# Shaping a nanobody against a HicA family toxin

The target is a type II toxin-antitoxin system HicA family toxin from unclassified Candidatus Micrarchaeota.

Target sequence: MGDKLPQISGRELIRVLGKIGIVPVAQRGSHVKLRGYYKEQLRYTTIPVHSNEDLPCGVIKAVLGDLGISRDEFFKLLE

Starting nanobody, numbered sequentially along the chain: QVQLQESGGGLVQAGGSLRLSCAASGSVSSIDSMGWYRQAPGKQRELVAVIIRSGAYYADSVKGRFTISRDNAKNTVYLQMDSLRPEDTAVYYCNAADWTSDDKDYWGQGTQVTVSS

The two are predicted to dock like this:
Amino acid sequence: MGDKLPQISGRELIRVLGKIGIVPVAQRGSHVKLRGYYKEQLRYTTIPVHSNEDLPCGVIKAVLGDLGISRDEFFKLLE
Amino acid sequence: QVQLQESGGGLVQAGGSLRLSCAASGSVSSIDSMGWYRQAPGKQRELVAVIIRSGAYYADSVKGRFTISRDNAKNTVYLQMDSLRPEDTAVYYCNAADWTSDDKDYWGQGTQVTVSS
């Protein structure tokens, strides 16, 4: 059984990450660079935003990996 | 190189207001964002607000009370802080960042904001 991540758009993922202070700092076209402190480290990631289209699962996994956010922590943020 | 100079911190009564300023100088054309972070004793540094070309973003704890704005001609960012609370007491740091550098952030020295009850 593989990892099961929610269907979530780039815009919704940005909103969710804002809850822990990870926010947009630059934008180039459809790509938004986010930055913030998480677990006392400055973290960065990039999220594509295409209207309300859901992000591919691989993009979500890459974003969480960049930020050091575990799957359990992520589900807690979604609540 | 970018240098950041903060001003406007101080002591204020709860419910009061302060306006912080941060002027950027040097190689300012590379800056994509400017913003404010804060750190209270014994706590981690946290985002307060950031402004980029497409808009402003705020920590939930300050939404509706704080307003970030930018004067592009002066390369200066402002933080208007209204309805201040004792829990807003912290050192406030100006930050600037560019798109191309994950390791090239610029920080001011910080300015103390103290909110008395």

Every structure and every effect on binding described here comes from computation, not from measurement.

## 1. A97F/S101G/D103W

In the binder's CDR3, A97, S101 and D103 only graze target R35, K33 and Y44, respectively. Does A97F/S101G/D103W give the target a stronger partner than the starting design?

Yes, the prediction is a stronger partner, and it becomes the baseline. F97 lies against target V25, A26, K33 and Y44, while G101 makes no lasting contact and W103 merely brushes K33. Binder D102 loses its salt bridge to target K33 and its backbone hydrogen bond to Y44. The ring at 97 plausibly outweighs these losses by covering nonpolar surface that alanine cannot reach, though no substitution is tested alone.

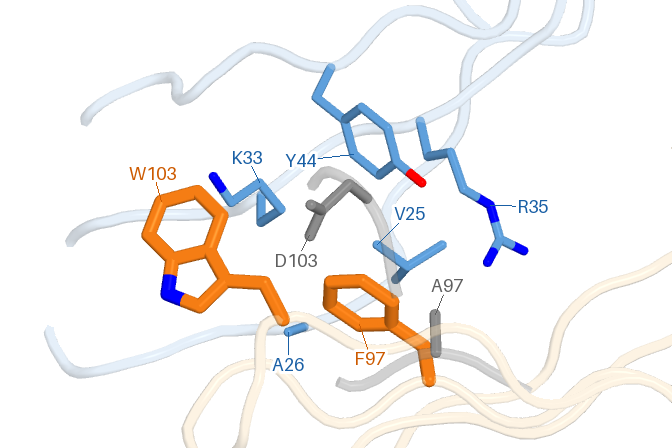
A97F and D103W near target V25, A26, K33, R35 and Y44, with old side chains gray, new ones orange and target residues blue. Only one of the repeated predictions is pictured each time, with dashes for its possible hydrogen bonds; the text goes by what most predictions agree on, which may be fewer bonds.

## 2. D32E/I52M/D105S

Binder D32, in CDR1, touches target A26 and pairs with R28. I52, in CDR2, rests on target P24 and V25, and D105, in CDR3, forms a salt bridge with target R35 and a hydrogen bond with Y44. Which binds more strongly, D32E/I52M/D105S or the baseline?

The baseline does, by prediction, so it stays. E32 keeps the aspartate's contacts and M52 extends to target A26 and Q27, but S105 manages only a hydrogen bond to R35. Losing the charge pair and the link to Y44 may account for the decline.

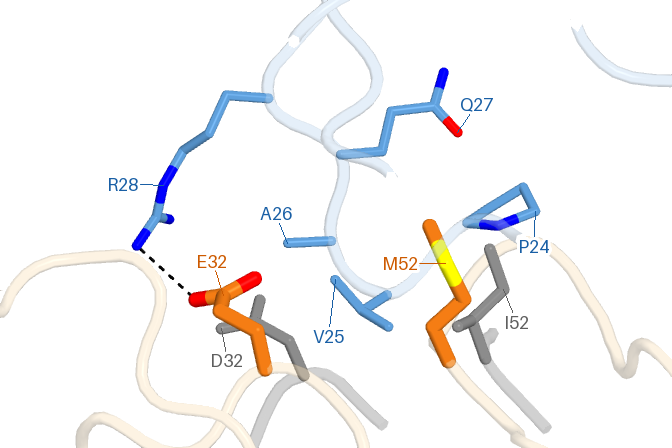
I52M and D32E beside target P24, V25, A26, Q27 and R28.

## 3. S33V

Binder S33, in CDR1, sits against target V25 and hydrogen-bonds to its backbone. Where does S33V stand relative to the baseline?

It falls far behind in predicted binding and is dropped. The variant cannot be placed reliably on the target. Valine has no hydroxyl to offer the backbone, and its branched shape may crowd a spot that suits serine.

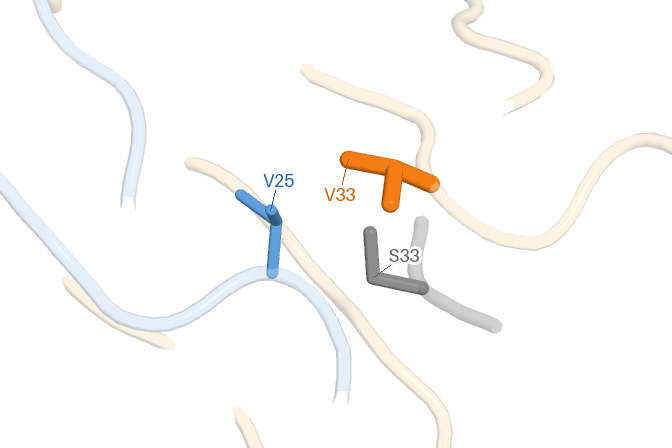
S33V next to target V25.

## 4. F97Y/G101S

Binder F97 covers target V25, A26, K33 and Y44, while G101 has no regular partner. With F97Y/G101S, would the binder hold on more firmly?

Yes, the modelled hold is firmer, and both substitutions enter the baseline. Y97 covers the same residues, the restored S101 stays clear of the target, and binder D105 nestles less against target R35. These contacts do not explain the gain. Tyrosine's hydroxyl may suit a partly polar setting, or serine may steady the loop better than glycine.

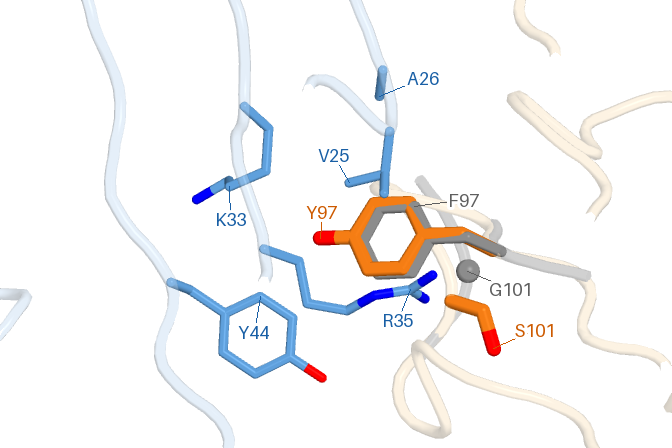
F97Y and G101S with target V25, A26, K33, R35 and Y44.

## 5. S33N

Binder S33 still supplies its hydrogen bond to the backbone of target V25. Would S33N tighten or loosen the grip?

It is expected to loosen it greatly, and serine stays. No trustworthy arrangement of the complex emerges. Asparagine can form hydrogen bonds yet fares badly as valine does, which suggests that this position needs small size and exact geometry, beyond polarity alone.

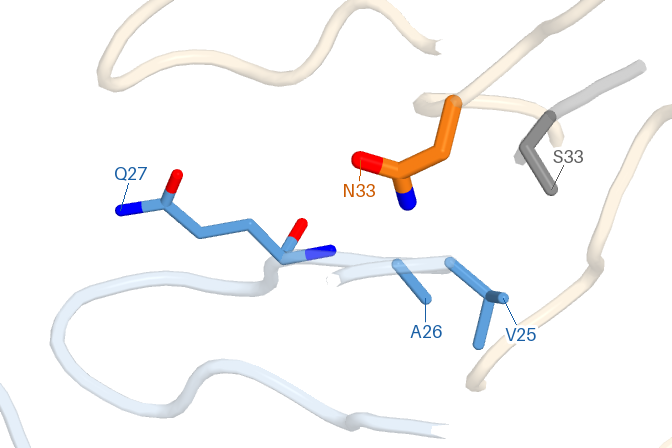
S33N near target V25, A26 and Q27.

## 6. V50E/N95Q

Binder V50, in CDR2, contacts target V23, and N95, in CDR3, hydrogen-bonds to target R35. Does V50E/N95Q make a stronger partner than the baseline?

No, it is predicted to be far weaker and is discarded. Its position on the target is uncertain. Glutamate would bring a charge against a hydrophobic side chain, and the longer glutamine might overshoot the arginine. Either could be responsible.

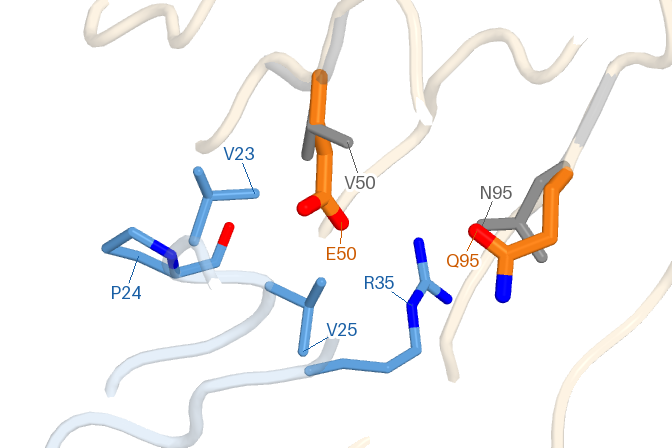
V50E and N95Q laid onto the earlier design's pose, with target V23, P24, V25 and R35.

## 7. I52S/Y57G

In CDR2, binder I52 meets target P24 and V25, and Y57 meets V23 and P24. Ranked against the baseline, is I52S/Y57G the stronger or the weaker binder?

The baseline is computed to bind much more strongly and remains in place. The variant finds no convincing fit. Together, these substitutions remove much of the nonpolar bulk covering the target's V23 to V25 strand, which is the likely cause.

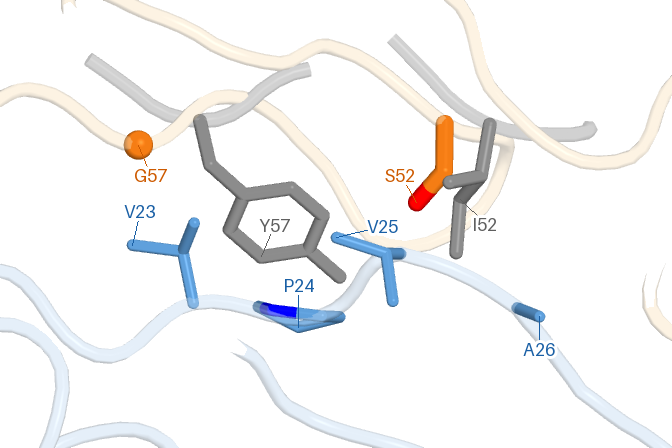
I52S and Y57G beside target V23, P24, V25 and A26.

## 8. W103D

Binder W103, in CDR3, now has no persistent contact with the target. Where does W103D, a return to the starting residue, stand against the baseline?

It comes out ahead in predicted binding and becomes the new baseline. D103 makes no persistent contact here either, so no direct interaction explains the result. Aspartate may suit a surface rich in lysine and arginine better than an exposed tryptophan does. A substitution that arrives in a successful group need not have helped it.

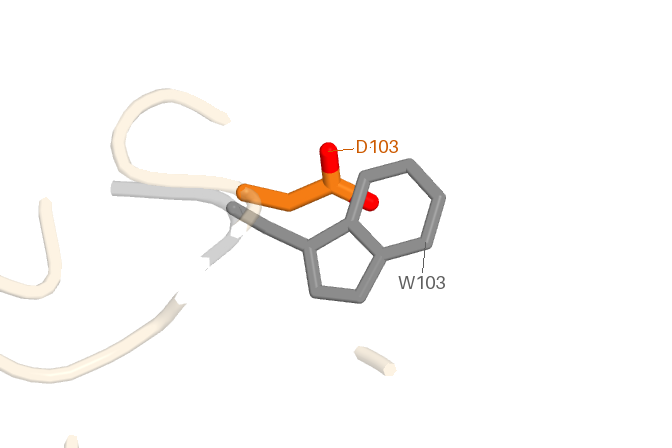
W103D, with no target residue close enough to be drawn.

## 9. D32G

Binder D32 leans on target A26 and forms a salt bridge with R28. If the binder carried D32G, would it hold the target more firmly?

No, the computed hold is far less firm, so aspartate is kept. G32 only skims target V25, and binder W99 loses contact with target A26, Q27 and K33. The aspartate therefore seems to do more than pair charges, perhaps helping to seat the CDR3 tryptophan.

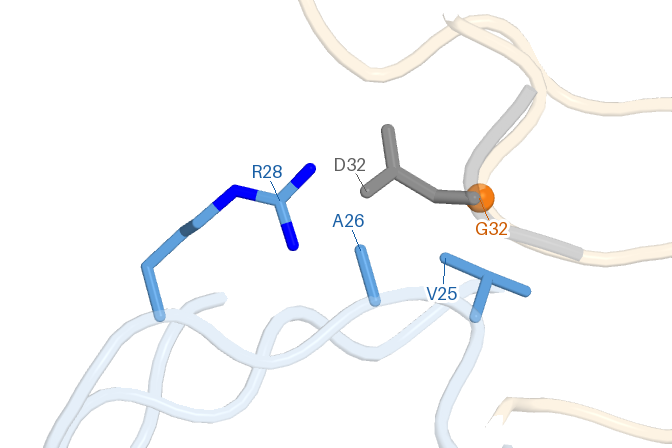
D32G with target V25, A26 and R28.

## 10. I52V/N95M/Y97V

Binder I52 touches target P24 and V25, N95 hydrogen-bonds to target R35, and Y97 spans target V25, A26, K33 and Y44. Does I52V/N95M/Y97V tighten or loosen the grip?

It loosens the predicted grip sharply and is set aside. The binder shifts on the target: V52 moves to A26 and Q27, M95 has no stable partner, and V97 retains only V25. Binder framework residue Y37 lets go of target R35 and the target's own Y37. New CDR2 contacts appear, but apparently cannot make up for the lost ring and the lost hydrogen bonds to R35.

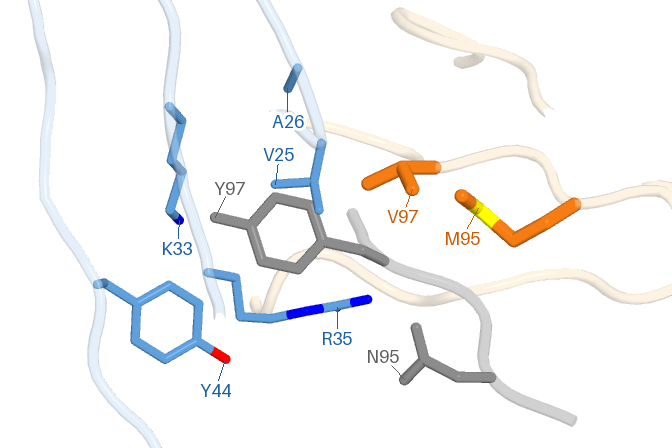
Y97V and N95M near target V25, A26, K33, R35 and Y44.

## 11. T100L

Binder T100, in CDR3, has only a glancing contact with target R28. Does T100L offer the target a stronger partner?

No, the prediction is a weaker one, and the baseline stands. L100 does settle against R28, and binder V50 gains contact with target V25, so the contacts do not explain the loss. Leucine may be too exposed here, or may alter the loop's preferred shape.

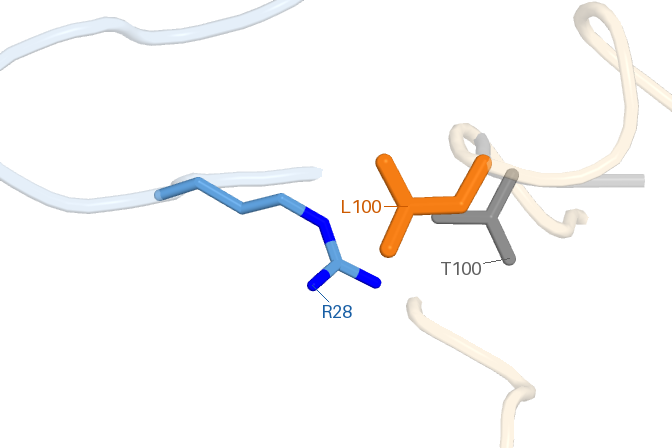
T100L beside target R28.

## 12. Y97A/D103N

Binder Y97 rests across target V25, A26, K33 and Y44, while D103 holds nothing consistently. Which binds more strongly, Y97A/D103N or the baseline?

The baseline leads by a wide predicted margin and is retained. A97 just grazes target R35, although N103 picks up target Y44 and binder W99 reaches target V32. Losing the ring is the likeliest cause, consistent with round 1, but removing the charge at 103 may contribute.

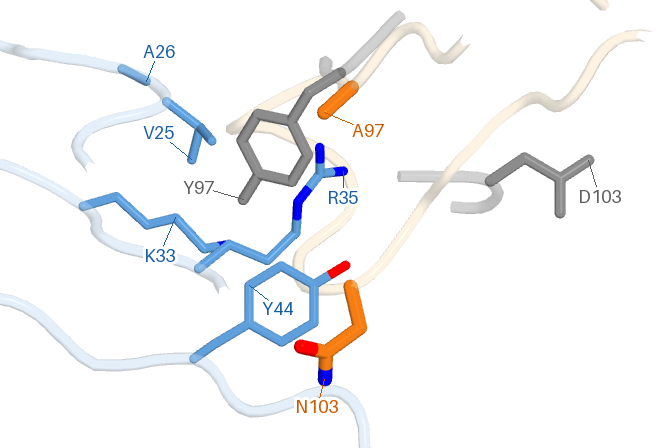
Y97A and D103N with target V25, A26, K33, R35 and Y44.

## 13. D32G/Y97W

Binder D32 engages target A26 and R28, and Y97 occupies its patch between target V25 and Y44. Where does D32G/Y97W stand relative to the baseline?

Its predicted binding is far behind, with no dependable placement on the target, and it is not kept. Tryptophan may be too large for the patch. However, D32G alone is already very damaging, so this round says little about tryptophan itself.

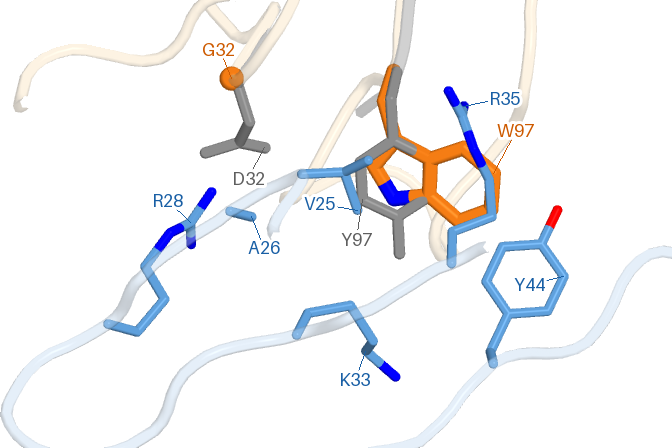
Y97W and D32G laid onto the earlier design's pose, with target V25, A26, R28, K33, R35 and Y44.

## 14. Y97R

The ring of binder Y97 touches target V25, A26, K33 and Y44, with R35 nearby. Would Y97R hold the target more firmly?

No, it is modelled to hold far less firmly, and tyrosine remains. The complex has no well-defined arrangement. Arginine is large, but it probably fails to replace the flat ring and brings positive charge close to target K33 and R35.

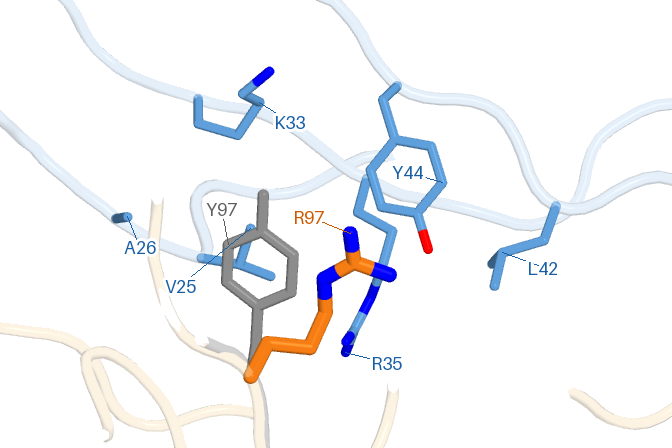
Y97R laid onto the earlier design's pose, with target V25, A26, K33, R35, L42 and Y44.

## 15. D98E

Binder D98 lies between Y97 and W99 in CDR3 and has no sustained contact with the target. Would D98E tighten or loosen the grip?

It tightens the predicted grip and joins the baseline. E98 also stays off the target, but binder D103 now rests against target Y44. The benefit looks indirect: a longer side chain with the same charge may let the loop settle more favorably.

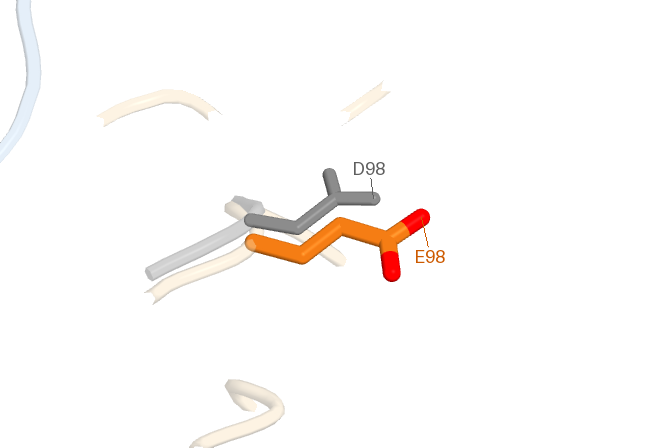
D98E, with no target residue near enough to be shown.

## 16. D32N/S33T/W99F

Binder D32 now touches just target A26, and S33 bonds to the backbone of target V25. W99 contacts target A26, Q27, R28, H31, K33 and T46, with a backbone hydrogen bond to R28. Is D32N/S33T/W99F a stronger partner than the baseline?

No, it is computed to be much weaker and is rejected. No credible binding mode appears. Each substitution looks conservative, yet together they remove a charge, add bulk at 33 and shrink a broadly engaged ring. Their separate effects cannot be told apart.

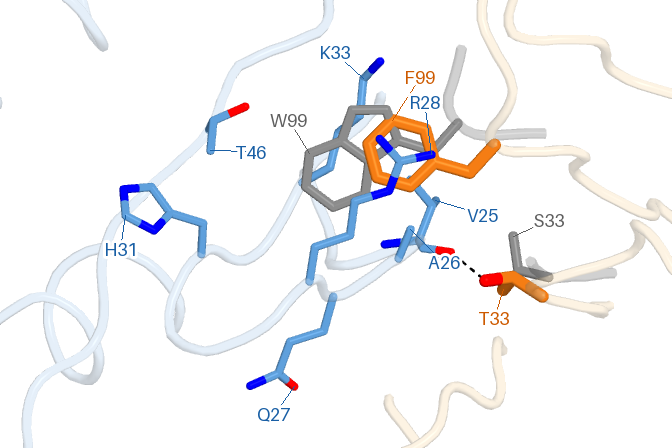
W99F and S33T among target V25, A26, Q27, R28, H31, K33 and T46.

## 17. W99F/D103S

Binder W99 spreads over the target from A26 to T46 as just described, and D103 now forms a salt bridge with target K33 while touching Y44. Which binds more strongly, W99F/D103S or the baseline?

The baseline appears far stronger in the prediction and is kept. F99 retains target A26, R28 and K33 but loses Q27, H31, T46 and the backbone hydrogen bond. S103 makes no lasting contact. The smaller ring and the missing charge pair may both matter.

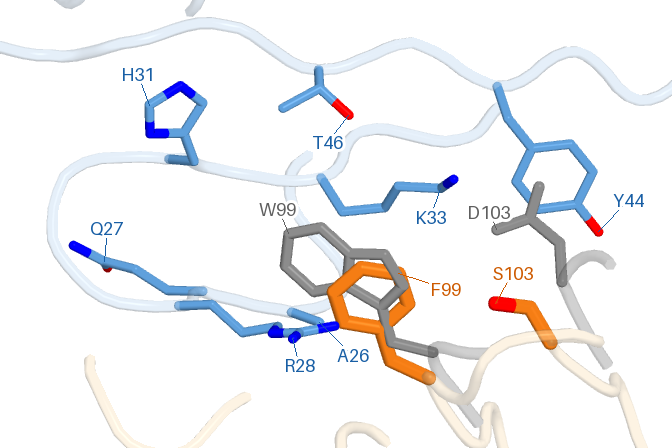
W99F and D103S with target A26, Q27, R28, H31, K33, Y44 and T46.

## What this target wants from a binder

The best design overall is the baseline from round 15: QVQLQESGGGLVQAGGSLRLSCAASGSVSSIDSMGWYRQAPGKQRELVAVIIRSGAYYADSVKGRFTISRDNAKNTVYLQMDSLRPEDTAVYYCNAYEWTSDDKDYWGQGTQVTVSS

It differs from the start only by A97Y/D98E, yet its predicted binding is far better and its interface is modelled with confidence.

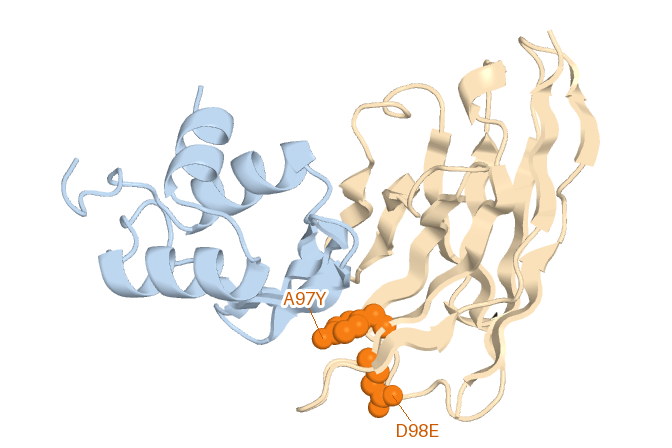
The whole final complex, with the target pale blue, the binder pale orange and the side chains that differ from the start as orange spheres.

The predictions favor aromatic side chains at binder positions 97 and 99. Tyrosine at 97, with phenylalanine a plausible alternative, covers target V25, A26, K33 and Y44. Tryptophan at 99 reaches from A26 and R28 to H31 and T46. Binder L47, V50, I52 and Y57 supply nonpolar cover for the target's V23 to V25 strand, and S33 adds a small hydrogen-bonding side chain against the backbone of V25.

The target's basic residues appear to want acidic or polar partners. Binder D103 pairs with target K33, D105 pairs with R35, and binder N95 and Y37 also hydrogen-bond to R35. Aspartate is favored over glycine at 32, even though its salt bridge is absent from the final model, and glutamate is favored at 98 without touching the target.

The predictions argue against enlarging S33, glycine at 32, arginine at 97, leucine at 100 and tryptophan at 103. On the less direct evidence of combined substitutions, they also discourage shrinking either aromatic anchor, stripping or charging the nonpolar CDR2 surface, and removing the partners of target K33 and R35.